The target is an ABC-type quaternary amine transporter from Chloroflexota, or possibly one domain of it: MSRRQAISPGLHLKGVTKQFAIGGASVQAVNYASLTVDQGEFIALLGPSGCGKTTTLRLIAGFERVDAGAIEIDGALVASSSIHLQPERRRVGMVFQEYALFPHVSVLANIEFGLRGMKAGDKSARTGEILELTGLAGLERRMPHELSGGQQQRVALARALAPNPALILLDEPFSNLDAGLRARVRAEVGEILHAAKTTAIFVTHDQEEALSLVDRVAVMLNGNVKQVASPQELYTNPATRSVAEFIGDANFLPGVGKGDTIECELGVLAARKQIRGPVDILLRPENIELVAAQPGLPAARVRHSLFFGHDQLITVQLPTGTFLSARVGPSDAYVSDLPLQVEVRSPVVAYPRKN

The starting design is a minibinder of 90 residues: MEEIRREMLRLLDEKLGLDEEERKMAENLVNFLLEKGEEYDPEDLVPALQFRIMENFYFFKGKKLPTEEEIERWTKILLEVYREVIEKYR

This is the structural model for those sequences.
């Protein structure tokens, strides 16, 4: 008598690799990318332009073949070195950057694309469920041009959800909205996906979107998934220096790890993790305090400042020549060459320095 | 089935003049028609094919949606080639 298997992930990338020949050179667009997304989980895939996000979407959706590794959707193998399931068989829904609604047909007609071939009664019942879930009831006969950008987004989402997919892929879905609408539309999409309990991946290069919308963010750099963590963990405890440089603003201060402490120009700081030898200490601008210079202590000097209204970004130079940027409140003036002391919150994260 | 697929791709290249990206698009669209073409009523097949054309343009043509002229041209030629080849291999 065999045991029942544990619930399989909604999506599982296992060392996925893809190369292209571009301009006579070989480019490894996806480089041993691994990622596990739980069933019903809504996760962000975050990375800079050209990092492999779009290629990853094409590989998951089946528009490209993997060169190595494997992809499982809802526990079923859809891609490997010997398997390539066609897109039609993967049960993947897509939400495009520009929504991609057919402008010459109604909201209802756009939603029903995935439901063609169903019996009329079943189609009507499913469509009714989707209209209710997405808040589009009453708008069925509207044309896309009669809708706001947020309503068009919900139609695109409704269309993707209609066939009851195993996985929804959203490709930079908020990039065409102005800043004033983005937060509201993001919240609406999050609510719909949560209510649908459908596994979803939100691909973006916008850090605010990724860090504010989902419970977990996967950071992709140079074709590889470098870290998967909550927004707070990603920001406060980046796995690598490259992730730290990518997420938010970062300063790096040279130091020497002594185990539980790190010796540096600012004194002795507690280390978040044990580390020995030469290191680069991560300092977030908001964790740096600028205080009045003390007689007899070497001082940092203000080199320039940027005023943003609710805060300022002040660049100081330490006596050794190292530059640090601090984010401070708007009330004080920081004139060029002002002497200051720099204080930081402990414990700190640090990375081994090869040089 | 591989012979049918190969003939459709040959005819599409002849009629559309496919570049490298468009060959990948054509492969996907041919596979769609061979898998799903008889599952749809004729009136439903056209919108379904047009959606697939839109997806392929998005993924292979720099996330740019096709113009109405491009959708219409690809739709017409794909269906002509599909019907011609399927009839030949009855």
């Amino acid at each position: 008598m065999s045991r029942r298997q544990a619930i399989s992930p909604g999506l599982h990338l296992k060392g996925v690799t893809k190369q292209f020949a571009i301009g006579g050179a070989s480019v490894q667009a996806v480089n041993y990318a691994s990622l596990t997304v739980d069933q019903g989980e809504f996760i962000a895939l975050l990375g800079p332009s050209g990092c492999g996000k779009t290629t990853t979407l094409r590989l998951i959706a089946g528009f490209e073949r993997v060169d190595a590794g494997a992809i499982e959707i809802d526990g079923a193998l859809v891609a490997s070195s010997s398997i390539h399931l066609q897109p039609e068989r993967r049960r993947v829904g897509m939400v495009f950057q520009e929504y991609a609604l057919f402008p010459h047909v109604s909201v209802l007609a756009n939603i029903e694309f995935g439901l063609r071939g169903m019996k009329a009664g079943d189609k009507s019942a499913r469509t009714g469920e989707i209209l209710e879930l997405t808040g589009l009831a009453g708008l069925e006969r509207r044309m896309p041009h009669e809708l706001s950008g947020g309503q068009q987004q919900r139609v695109a989402l409704a269309r993707a959800l209609a066939p009851n997919p195993a996985l929804i892929l959203l490709d930079e879905p908020f990039s065409n909205l102005d800043a004033g609408l983005r937060a509201r539309v993001r919240a609406e999409v999050g609510e719909i996906l949560h209510a649908a309990k459908t596994t979803a991946i939100f691909v973006t290069h916008d850090q605010e979107e990724a860090l504010s919308l989902v419970d977990r963010v996967a950071v992709m750099l140079n074709g590889n998934v470098k870290q998967v963590a909550s927004p707070q963990e990603l920001y406060t405890n980046p796995a690598t220096r490259s992730v730290a440089e990518f997420i938010g603003d970062a300063n790096f201060l040279p130091g020497v790890g002594k185990g539980d402490t790190i010796e540096c120009e600012l004194g002795v700081l507690a280390a978040r993790k044990q580390i020995r030898g030469p290191v680069d200490i991560l300092l977030r601008p908001e964790n740096i305090e600028l205080v009045a210079a003390q007689p007899g202590l070497p001082a940092a000097r203000v080199r320039h400042s940027l005023f943003f209204g609710h805060d300022q970004l002040i660049t100081v130079q330490l006596p050794t020549g190292t530059f640090l940027s601090a984010r401070v409140g708007p009330s004080d003036a920081y004139v060029s060459d002002l002497p200051l002391q720099v204080e930081v919150r402990s414990p700190v994260v640090a990375y081994p320095r090869k040089n | 089935m591989e012979e049918i697929r190969r003939e459709m791709l040959r005819l599409l290249d002849e009629k559309l003049g496919l570049d490298e990206e468009e060959r990948k698009m054509a492969e996907n669209l041919v596979n769609f028609l061979l898998e799903k073409g008889e599952e749809y009523d004729p009136e439903d097949l056209v919108p379904a094919l047009q959606f697939r054309i839109m997806e392929n343009f998005y993924f292979f043509k720099g996330k740019k949606l096709p113009t109405e002229e491009e959708i219409e041209r690809w739709t017409k030629i794909l269906l002509e080639v599909y019907r011609e080849v399927i009839e030949k291999y009855r």

The site centres on the target's aromatic residues F63, F96, F102 and F113, which the binder's third helix covers with side chains including F51, M54, Y58, F59 and F60. Charges line the rim. The binder's second helix faces target E64, E88 and R89, while binder K63 reaches from a loop to target D171 and E172. All structures and binding effects here are computed estimates that only experiments could confirm. Each mutant is built on and compared with the reference, the best design so far.

Is there any binding benefit from F32M? No benefit and no harm are predicted. On the binder's second helix, methionine rests against target E88 as phenylalanine does, so either seems adequate here. Elsewhere, binder R52 gains contact with target F63 and binder F60 with target R58, while binder K63 loses its salt bridge to target E172. The starting design remains the reference.

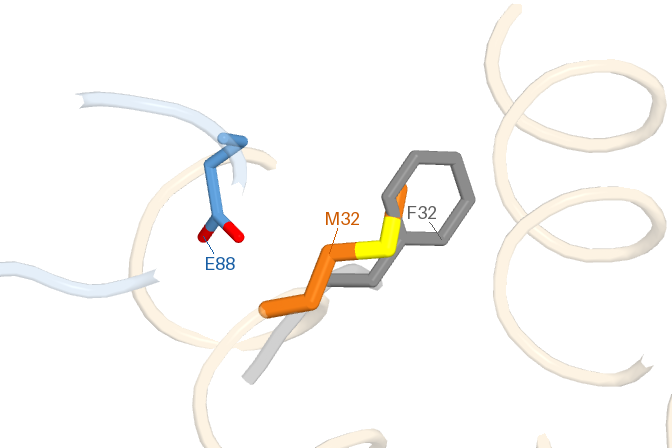
F32M beside target E88, with the old side chain in gray, the new one in orange and the target in blue. Throughout, dashed lines are the polar contacts of just the one model drawn; the text counts only contacts that most of the models share.

Is binding enhanced in the K36V+P47M+R52K mutant? Yes, it is predicted to be greatly enhanced. On the binder's third helix, R52 only grazes target E88, whereas lysine lies against it and forms a salt bridge. Binder P47, on the same helix, touches target F113, and the longer methionine reaches target F102 too. Valine at 36 keeps the second helix's contact with target E88. Nearby, binder E35 and E39 gain a backbone hydrogen bond and a salt bridge, respectively, to target R89, although binder D44 loses its salt bridge to target R116. Better aromatic coverage and charge pairing plausibly both help, but no replacement can be credited alone. This mutant becomes the reference.

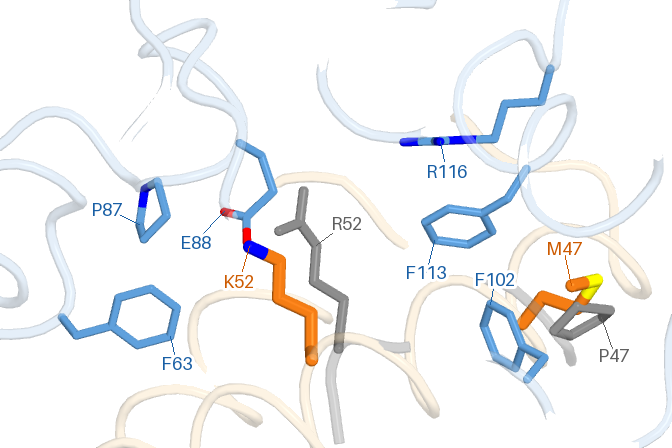
P47M and R52K with target F63, P87, E88, F102, F113 and R116.

Does V36W+M47W+K52I strengthen binding? No, predicted binding gets far weaker. Both tryptophans extend the old contacts: binder W36 adds target R89 and a hydrogen bond to E88, and binder W47 adds target V105 and R116. Isoleucine, however, gives up the salt bridge to target E88 and finds no stable partner. Binder E35 and E39 lose their recently gained bonds to target R89, and E35 sits near the like-charged target E88. The added bulk may disturb a charge network already deprived of its lysine. The reference stands.

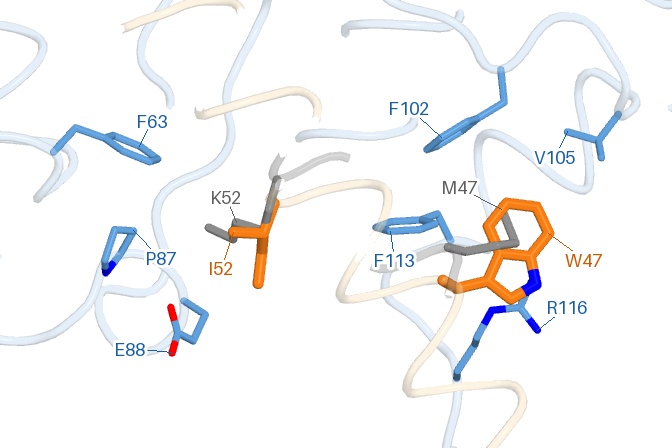
M47W and K52I among target residues including E88, F102, V105, F113 and R116.

Is E55Q likely to strengthen binding? Yes, stronger binding is expected. Both side chains reach from the binder's third helix to target F63 and F96, and the only contact change is that binder E68 stops resting on target H104. Contacts therefore do not explain the gain. A reasonable inference is that a neutral amide costs less to bury against aromatic rings than a carboxylate. E55Q joins the reference.

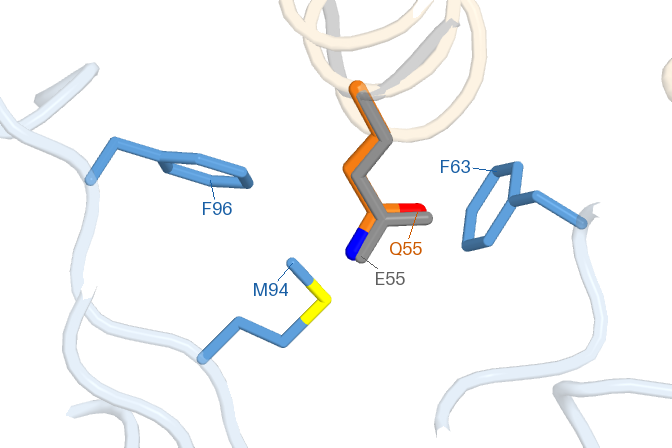
E55Q with target F63, M94 and F96.

Would F51R+Q55L+K63R improve, impair or maintain binding? It likely impairs binding severely. Binder F51 nestles among target F96, F102, F113 and R159; arginine loses F96 and brings a positive charge close to R159. Leucine at 55 keeps glutamine's aromatic neighbours, and arginine at 63 keeps lysine's salt bridges to target D171 and E172. Binder E35 also loses its salt bridge to target R89. Repulsion in a largely hydrophobic patch makes F51R the leading suspect, though it is not tested alone. None of these replacements is kept.

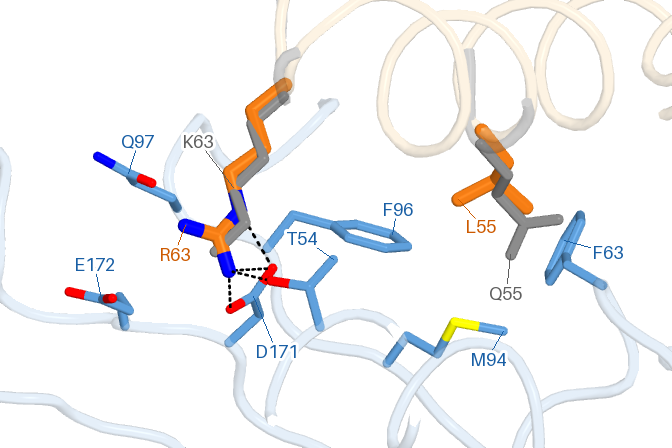
K63R and Q55L among target residues including T54, F63, F96, D171 and E172.

How would F60V change the binder's engagement with the target? It sharply weakens modelled engagement. Near the end of the binder's third helix, the phenylalanine touches target R58, F63 and E64, while valine makes no lasting contact. Binder E35 also loses its backbone hydrogen bond to target R89. Valine is hydrophobic too, but is probably too short to replace the broad ring. The reference keeps F60.

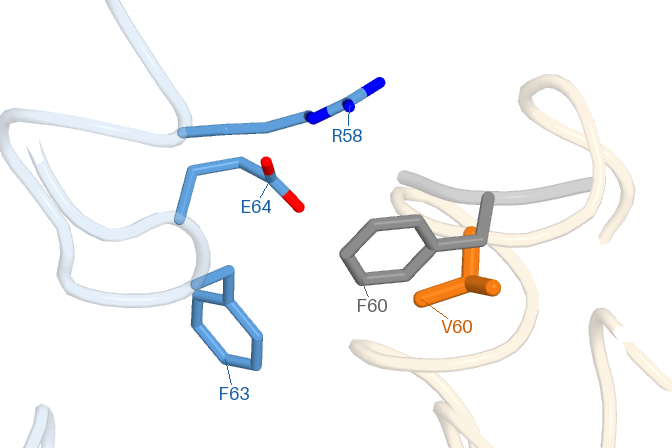
F60V with target R58, F63 and E64.

Does K52E bring any binding benefit? None; it is a predicted liability. The lysine's salt bridge to target E88 gives way to an encounter between negative charges. Binder E35 also ends up near that glutamate and loses its backbone hydrogen bond to target R89. A positive charge appears useful at binder position 52, although the starting arginine's marginal contact suggests that placement matters as well. K52 stays.

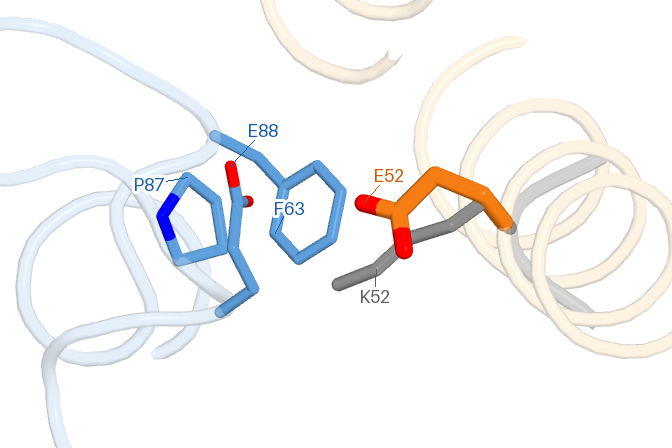
K52E with target F63, P87 and E88.

Is binding enhanced by V36S? No, it is predicted to be diminished. Valine on the binder's second helix leans on target E88, and serine exchanges that contact for a hydrogen bond. Meanwhile, binder E35 loses its salt bridge to target R89. The new hydrogen bond must compete with water and may not repay those losses. The reference retains V36.

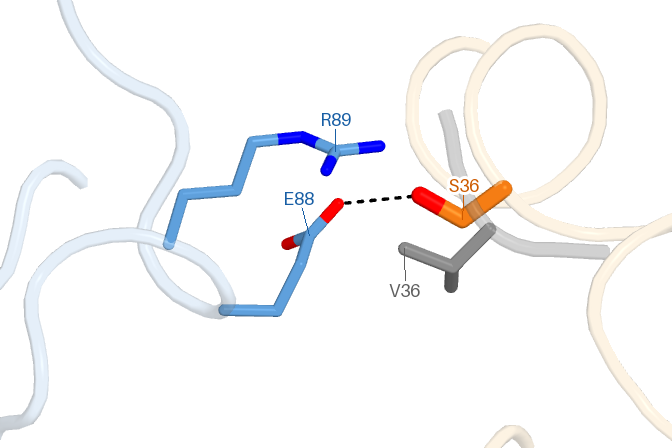
V36S with target E88 and R89.

Does N28R strengthen the binder's hold on the target? No, computed binding becomes much weaker. Asparagine on the binder's second helix scarcely reaches target F63, whereas arginine lies against it and hydrogen-bonds to its backbone. Yet binder N56 loses contact with that same residue, and binder E35 loses target Q86 and its backbone hydrogen bond to target R89 while nearing target E88. The long side chain seems to gain its contacts at its neighbours' expense. It is not carried forward.

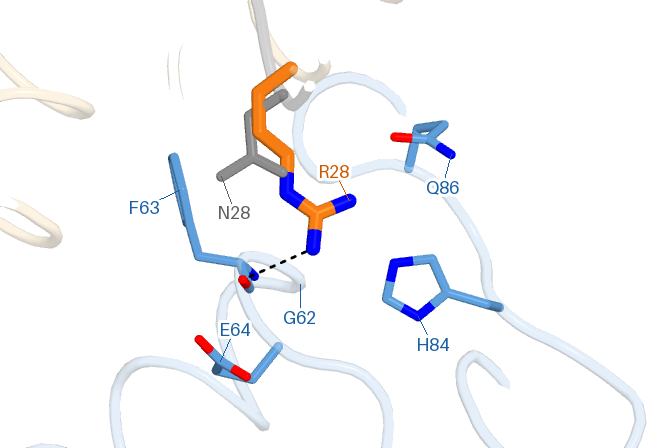
N28R with target G62, F63, E64, H84 and Q86.

Is Y40Q likely to strengthen binding? No, it is expected to weaken it. From the loop between the binder's second and third helices, tyrosine both lies against target R116 and hydrogen-bonds to it. Glutamine merely brushes that arginine. Binder D44 gains contact with it, but binder E35 loses its backbone hydrogen bond to target R89. A ring bearing a hydroxyl probably suits the flat, charged arginine group better than a shorter amide does. Y40 remains.

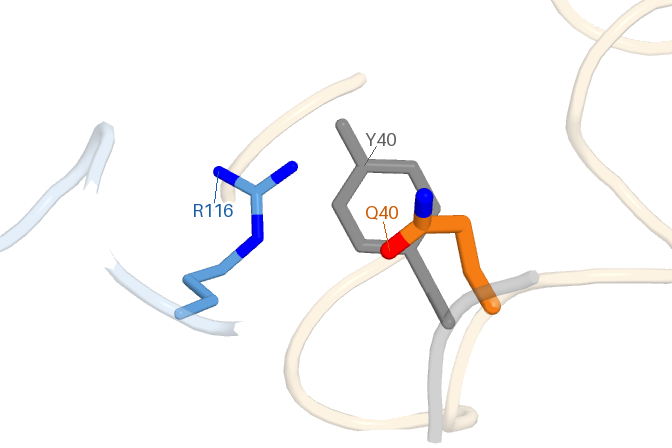
Y40Q with target R116.

On the current reference, would F32M improve, impair or maintain binding? It likely improves binding, by the computed estimate. Either side chain again touches target E88. Elsewhere, binder D44 gains contact with target R116 and binder F59 with target T54, while binder K63 again loses its salt bridge to target E172. The local contact does not explain why a replacement that is neutral in the starting design helps here. Perhaps flexible methionine fits better alongside the intervening replacements. This mutant becomes the reference.

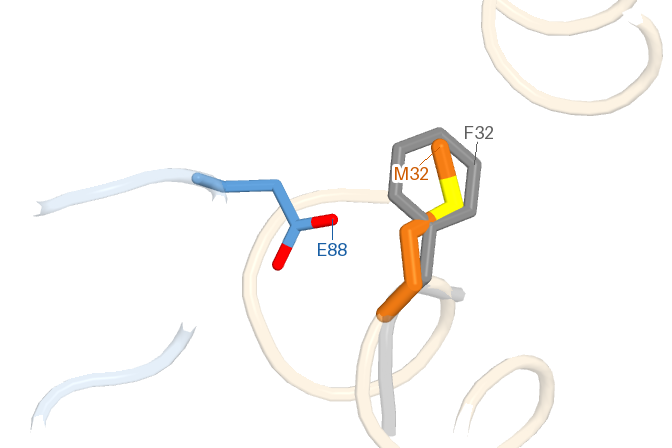
F32M with target E88.

How would Y40D+F51N+Q55D change engagement? It drastically weakens predicted engagement, and no reliable bound arrangement emerges, so new contacts cannot be described. In the reference, binder Y40 holds target R116, binder F51 meets target F102, F113 and R159, and binder Q55 lies against target F63 and F96. Removing both rings and restoring a negative charge at 55 plausibly undermines the interface, but the individual effects cannot be separated. The reference is unchanged.

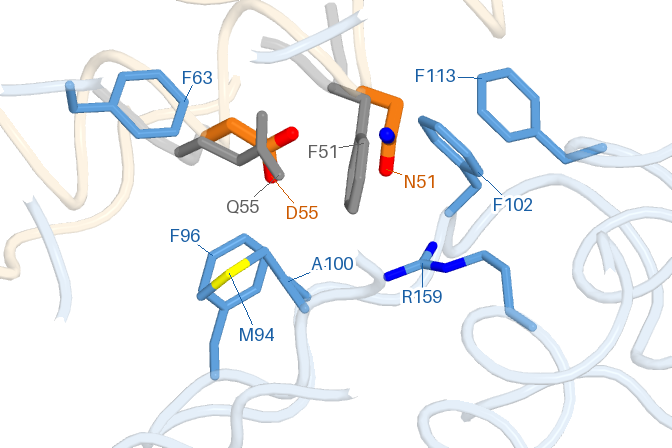
F51N and Q55D with target residues including F63, F96, F102, F113 and R159.

Is there any binding benefit from E68V? None, as it is predicted to harm binding. Glutamate on the binder's fourth helix touches and hydrogen-bonds to target H104 in the current reference. Valine loses both interactions and only skims target P103, presumably because it lacks the reach and a hydrogen-bond acceptor. The reference keeps E68.

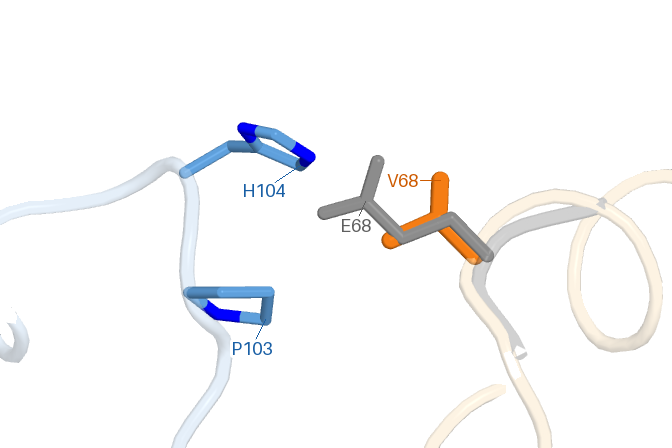
E68V with target P103 and H104.

The best design overall carries F32M+K36V+P47M+R52K+E55Q, has a confidently modelled interface and is predicted to bind far better than the start: MEEIRREMLRLLDEKLGLDEEERKMAENLVNMLLEVGEEYDPEDLVMALQFKIMQNFYFFKGKKLPTEEEIERWTKILLEVYREVIEKYR

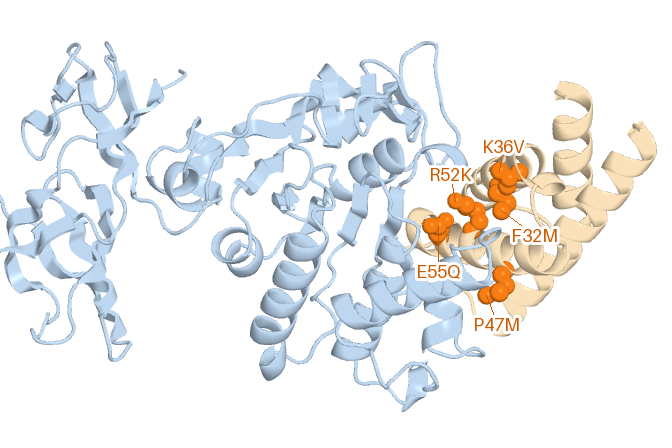
The final complex, with the target in pale blue, the binder in pale orange and side chains that differ from the start as orange spheres.

For this target, the predictions favor a helix that covers the aromatic patch with sizeable hydrophobic side chains, namely binder M47, F51 and F60, and with neutral glutamine rather than glutamate at 55. Of these, only positions 55 and 60 are tested singly. Binder M54, Y58 and F59 also sit in the modelled core but are never varied.

At the rim, the predictions favor complementary partners: binder K52 for target E88, binder E35 and E39 for target R89, binder Y40 for target R116, and binder E68 for target H104. Nonpolar binder M32 and V36 suit the flank of target E88, with methionine's advantage depending on the rest of the design. The predictions argue against like charges beside target E88 or R159, shorter side chains at binder 40, 60 or 68, and bulky additions such as arginine at binder 28 that gain local contacts while disrupting those around them.